# Mutating a minibinder against the sulfite reductase hemoprotein

The surface covered by this binder combines helix, strand and loop, with hydrophobic side chains among charged ones. It belongs to the beta subunit (hemoprotein) of an alphaproteobacterial sulfite reductase, and the sequence used may represent a single domain.

Target sequence: MKVITANRLIDGEVVFQGENGAWVELIGEARLLEGKDAVAEALALAAKSVASREIVDPYDIEIKDENGKRVPERLREKIRAAGPTTHPALGKQARA

Starting minibinder, 82 residues: SINRKVLRNDLRNFFYYFKEKKEKGIDVSFEVFMSQFLEVFKGLISEEALERLKKFFKKYEGESFPENFEEEDIDFILKLAQ

This is the structural model for those sequences.
Amino acid sequence: MKVITANRLIDGEVVFQGENGAWVELIGEARLLEGKDAVAEALALAAKSVASREIVDPYDIEIKDENGKRVPERLREKIRAAGPTTHPALGKQARA
Amino acid sequence: SINRKVLRNDLRNFFYYFKEKKEKGIDVSFEVFMSQFLEVFKGLISEEALERLKKFFKKYEGESFPENFEEEDIDFILKLAQ
Repeated sequence: MKVITANRLIDGEVVFQGENGAWVELIGEARLLEGKDAVAEALALAAKSVASREIVDPYDIEIKDENGKRVPERLREKIRAAGPTTHPALGKQARA
Repeated sequence: SINRKVLRNDLRNFFYYFKEKKEKGIDVSFEVFMSQFLEVFKGLISEEALERLKKFFKKYEGESFPENFEEEDIDFILKLAQ
């Protein structure tokens, strides 16, 4: 199973292609893709988002289901999916 | 530039990942930290910049960095990465 990920142009945040071609911050809201034809079609749709300057560098990533959770297979992609998008949960300043 | 914003975001997400591990009680050695950093950022950061970053991180071996990571540390690290 695959999803499409990219970076949002305006702020560089990690995003995922959603059900209607909209870009979402949570991998759990991403459109699941099965097979090379679905991926090719999704990447073609993502190219329109590149042309409209919504995102940069769209690409597909491998996902597995772990107890109902979508988990990327590769370390880099796990880190991108787990990172806070708008949440200031980093460092001791976030706790003060 | 967008490339700077993407790299900054990747660095932030990397440190957040490690911070979360430490908060869950998972002990991560400096060697594991450096190995995972290099794995993630090879091909994204030049070899010269990686050497500067390695020296920087080595300076803090045995301290609470990166688990006590601050947002301003990201901007400094980004500067070294460029």

No experiments underlie these structures or binding outcomes; all are predictions. Each round mutated the current lead, the best design so far, and was judged against it. The starting design could not be placed reliably on the target, so its contacts were unknown. Residues belong to the binder unless labelled as the target's.

## Round 1: V to Y at position 6

A large aromatic ring replaced V6, a helix 1 residue with no known partner. Predicted affinity fell, and the mutation was dropped. The variant also lacked a reliable placement, leaving the loss unexplained.

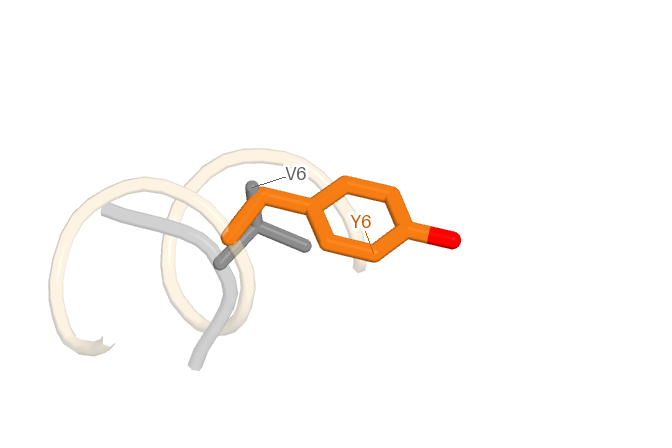
V to Y at position 6, with the old side chain gray and the new orange; target residues, otherwise blue, are too distant to appear. Each close-up shows one of several predicted models, with close polar atoms joined by dashes; only those that persist from model to model count as bonds in the text.

## Round 2: F to P at position 14, Y to V at 16, E to D at 72

F14 and Y16 lay in helix 1 and E72 in helix 4, their contacts unknown. The calculation disfavored the combination. No dependable interface emerged; proline may have disrupted the helix, but it was not tested alone.

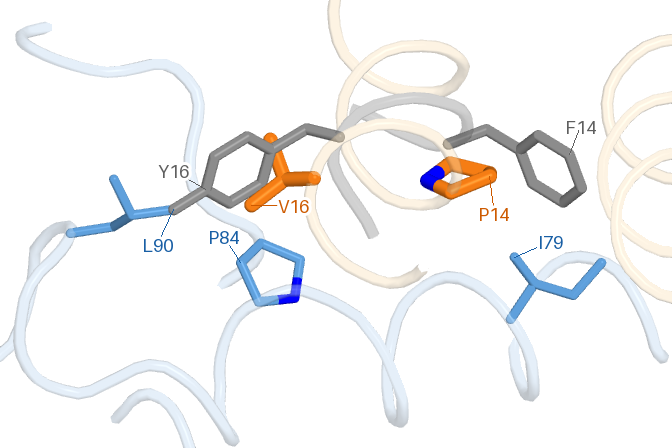
F to P at position 14 and Y to V at 16, with target I79, P84 and L90.

## Round 3: R to E at position 12, Y to I at 16, E to Y at 39

No partners could be assigned to R12 and Y16 in helix 1 or E39 in helix 2. The variant was predicted to bind more weakly. Its placement remained uncertain, and no single mutation could be blamed.

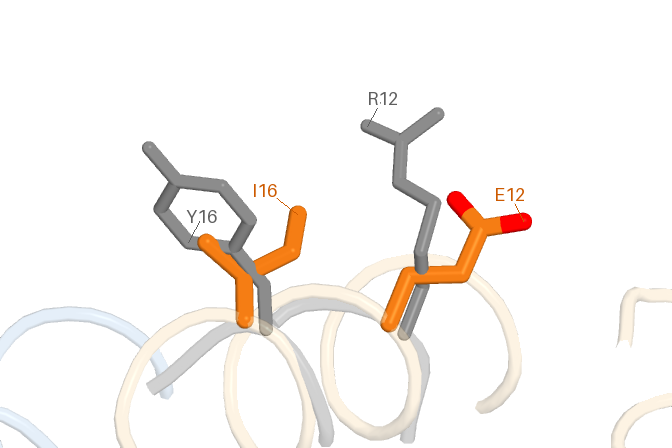
R to E at position 12 and Y to I at 16, with no target residue in range.

## Round 4: L to W at position 44, F to Y at 69, E to D at 70

L44, F69 and E70 were loop residues without established contacts. Replacing them was predicted to be deleterious, and no trustworthy complex showed why.

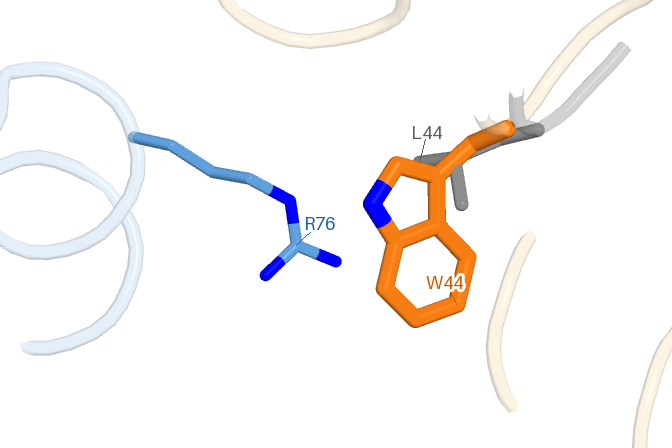
L to W at position 44, with target R76.

## Round 5: V to H at position 6, D to W at 10, N to M at 13

Larger side chains replaced V6, D10 and N13, whose partners were unknown, along one face of helix 1. This was predicted to diminish binding. The orientation stayed unresolved, as did the cause.

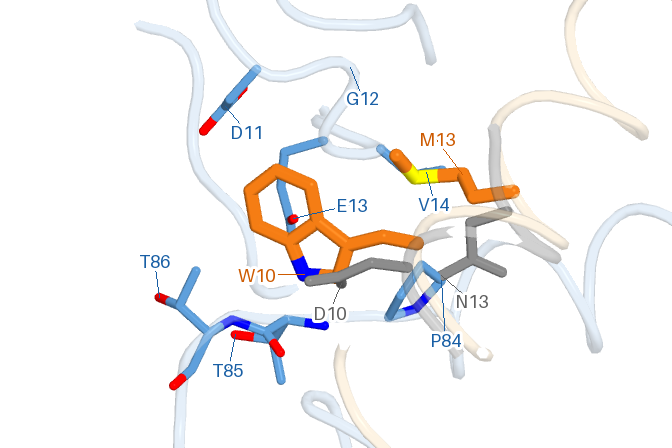
D to W at position 10 and N to M at 13, with target D11 to V14 and P84 to T86.

## Round 6: E to D at position 39, F to V at 69

E39 in helix 2 and F69 in a loop, neither with defined contacts, both became smaller. The pair was predicted to be neutral and was not kept. The binder still had no clear placement.

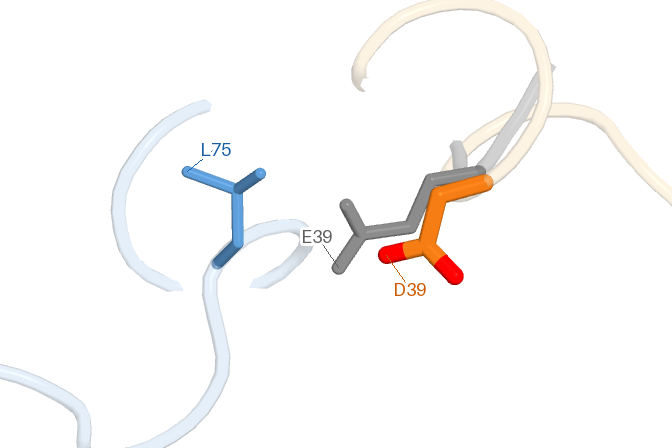
E to D at position 39, with target L75.

## Round 7: R to L at position 12, F to N at 69

R12 lost its charge and F69 its ring; what either had touched was unknown. Predicted affinity held about level, so the starting design remained the current lead. The complex was too uncertain to interpret.

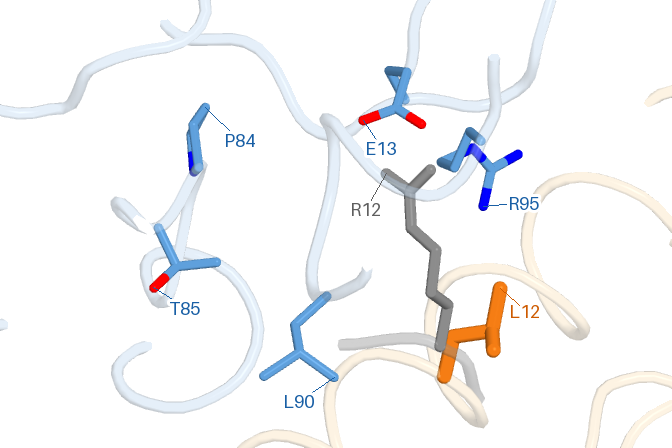
R to L at position 12, with target E13, P84, T85, L90 and R95.

## Round 8: N to D at position 13

An acid of similar shape replaced N13, which had no assigned partner, in helix 1. The mutation was disfavored by the calculation. No credible contacts emerged to account for this.

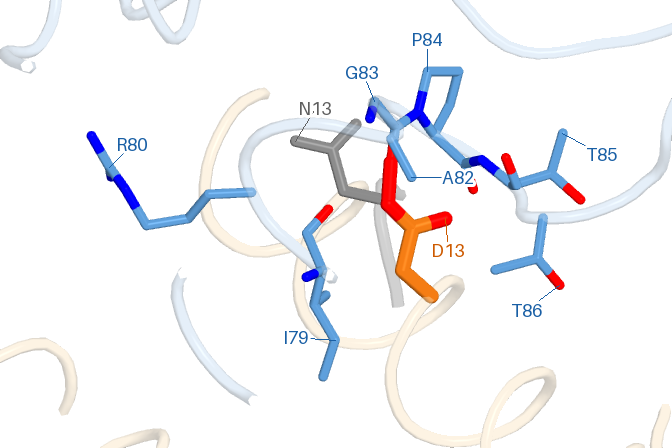
N to D at position 13, with target I79, R80 and A82 to T86.

## Round 9: K to L at position 5, N to D at 13

K5 and N13 both sat in helix 1, their contacts undetermined. Predicted affinity rose, and the double mutant became the current lead.

The binder now had a defined placement, with L5 against target D11 and G12, and D13 against target G83. Since D13 alone had been disfavored, L5 made the difference, although it may have needed D13 alongside it. Leucine plausibly fitted better than lysine over the backbone that glycine leaves exposed.

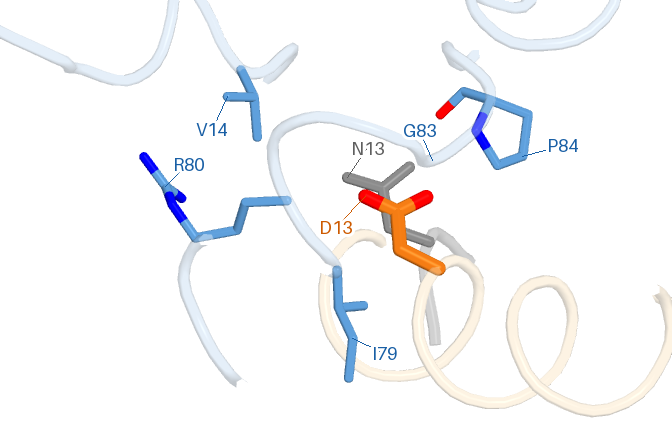
N to D at position 13, with target V14, I79, R80, G83 and P84.

## Round 10: V to I at position 40

V40 in helix 2 rested against target L75 and R76. Enlarging it to isoleucine left predicted affinity essentially unchanged, and valine stayed. I40 kept both partners, but L44 lost its contact with target R76, suggesting that the extra carbon merely redistributed the packing.

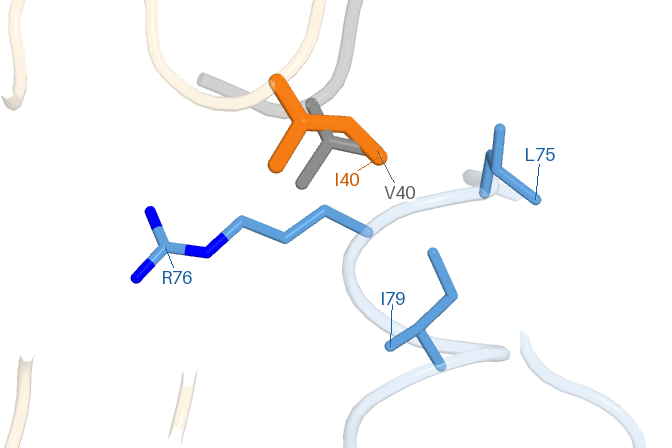
V to I at position 40, with target L75, R76 and I79.

## Round 11: I to F at position 2, Q to L at 36

Loop residue I2 touched target L9 and V56, while Q36 in helix 2 met target L75. The double mutant was predicted to bind far more weakly and was discarded. It could no longer be placed reliably. The ring may have been too bulky, or leucine unsuitable at position 36; the effects could not be separated.

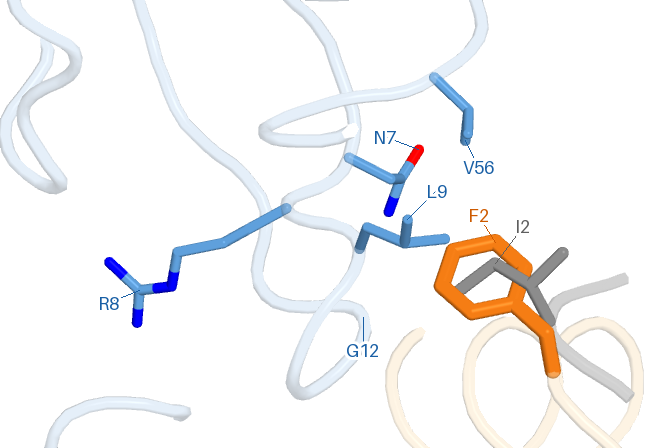
I to F at position 2, with target N7, R8, L9, G12 and V56.

## Round 12: Q to N at position 36

Q36, lying against target L75, was shortened by one carbon while keeping its amide. The calculation favored the mutation, which was carried forward. N36 touched the same leucine, so the contacts did not explain the gain. A shorter side chain may have given up less freedom on packing.

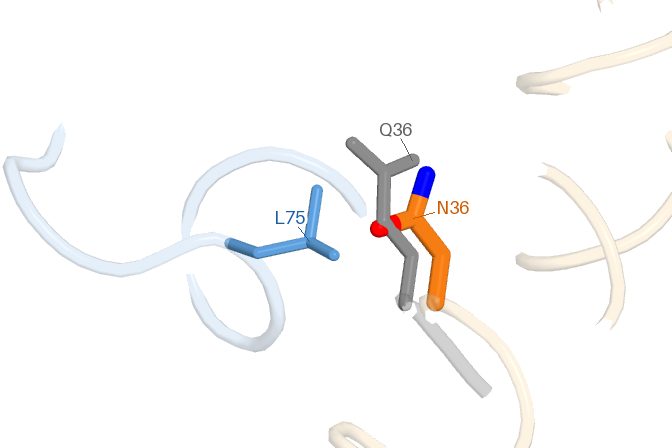
Q to N at position 36, with target L75.

## Round 13: E to N at position 20, Y to K at 60

Neither E20 in helix 1 nor Y60 in helix 3 touched the target consistently. Their joint replacement was predicted to boost binding, and both mutations were kept. N20 and K60 formed no persistent contacts in this round either, suggesting an indirect effect, perhaps through overall charge.

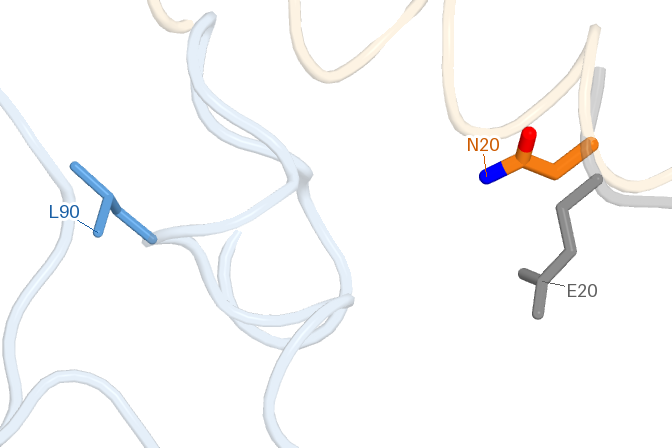
E to N at position 20, with target L90.

## Round 14: N to K at position 9

N9 in helix 1 hydrogen-bonded to the backbone of target D11 and G12. With lysine there, predicted affinity fell, so asparagine was retained.

K9 lay against target E13, formed a salt bridge with it and hydrogen-bonded to the backbone of target P84. Meanwhile, R12 lost its own bridge to target E13, and Y17 lost contact with target A82. Lysine apparently competed for an acid that was already paired, while sacrificing asparagine's hydrogen bonds.

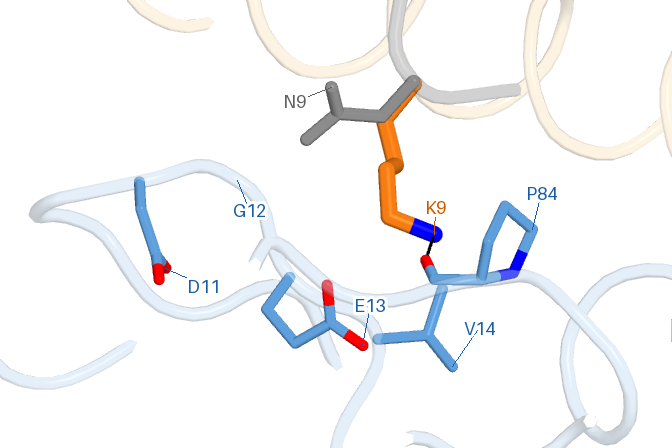
N to K at position 9, with target D11 to V14 and P84.

## Round 15: D to L at position 10

D10 in helix 1 formed salt bridges with target R76 and R80. The leucine variant was predicted to bind more tightly and became the current lead.

L10 packed against target R80, and both bridges were gone. Arginine offers a hydrocarbon stem as well as a charge, and an acid pays to shed water at an interface. Nonpolar packing may therefore have been the better bargain, and leucine's greater helix propensity could also have helped.

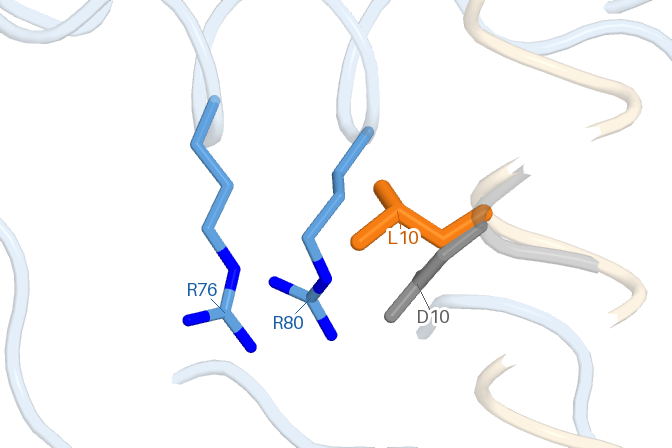
D to L at position 10, with target R76 and R80.

## Round 16: E to K at position 48, L to I at 53, P to I at 66

E48 and L53 in helix 3 and P66 in a loop had no lasting target contacts. Together the mutations were predicted to be beneficial, and all were retained. The new residues likewise found no regular partners. Altered charge or folding may have contributed, but no mutation could be credited individually.

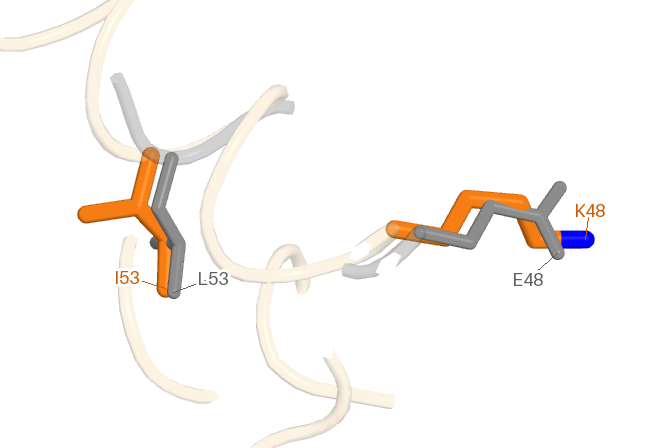
E to K at position 48 and L to I at 53, with no target residue nearby.

## Round 17: L to M at position 44

Loop residue L44 leaned against target R76. Methionine was predicted to be neutral and was not adopted. M44 only grazed that arginine, suggesting, as in round 10, that this contact could loosen at little cost.

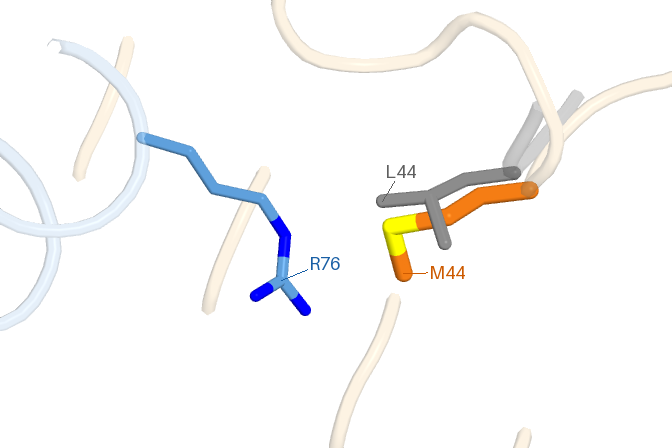
L to M at position 44, with target R76.

## The resulting design and the target's preferences

The best design came from round 16 and carried the mutations of rounds 9, 12, 13, 15 and 16. Its interface was modelled with confidence, and it was predicted to bind far more tightly than the start.

Final sequence: SINRLVLRNLLRDFFYYFKNKKEKGIDVSFEVFMSNFLEVFKGLISEKALERIKKFFKKKEGESFIENFEEEDIDFILKLAQ

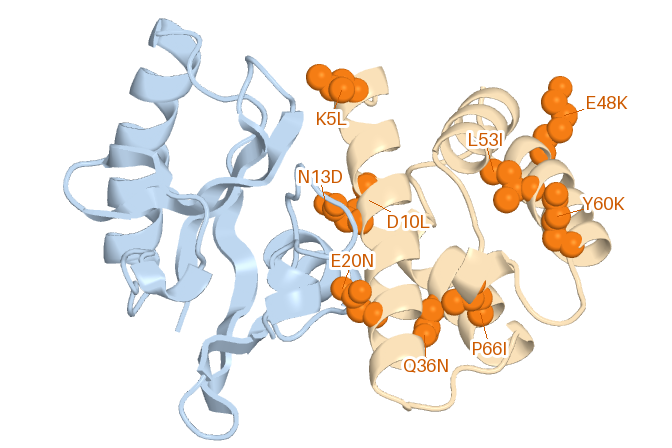
The final complex, with the target pale blue, the binder pale orange and mutated side chains as orange spheres.

Helix 1 carried much of the interface. The predictions favored leucine at position 5 over target D11 and G12, a short amide at 9 bonding to their backbone, and leucine rather than aspartate at 10 against target R80. Alongside these, positive R12 paired with target E13, V6 met target N7, and N20, in the final model, reached target Q93.

Aromatic and aliphatic side chains covered the target's helical patch. F14 and Y17 lay on target I79, with Y17 extending to target L75 and A82. N36, E39 and V40 gathered around target L75, with the shorter amide favored at 36. V40 and L44 packed against target R76, which also made backbone hydrogen bonds with V40 and K42.

The predictions argued against lysine at position 9 and, strongly, against combining phenylalanine at 2 with leucine at 36. Overall, they favored compact packing and preserved backbone hydrogen bonds over giving every target charge an opposite partner.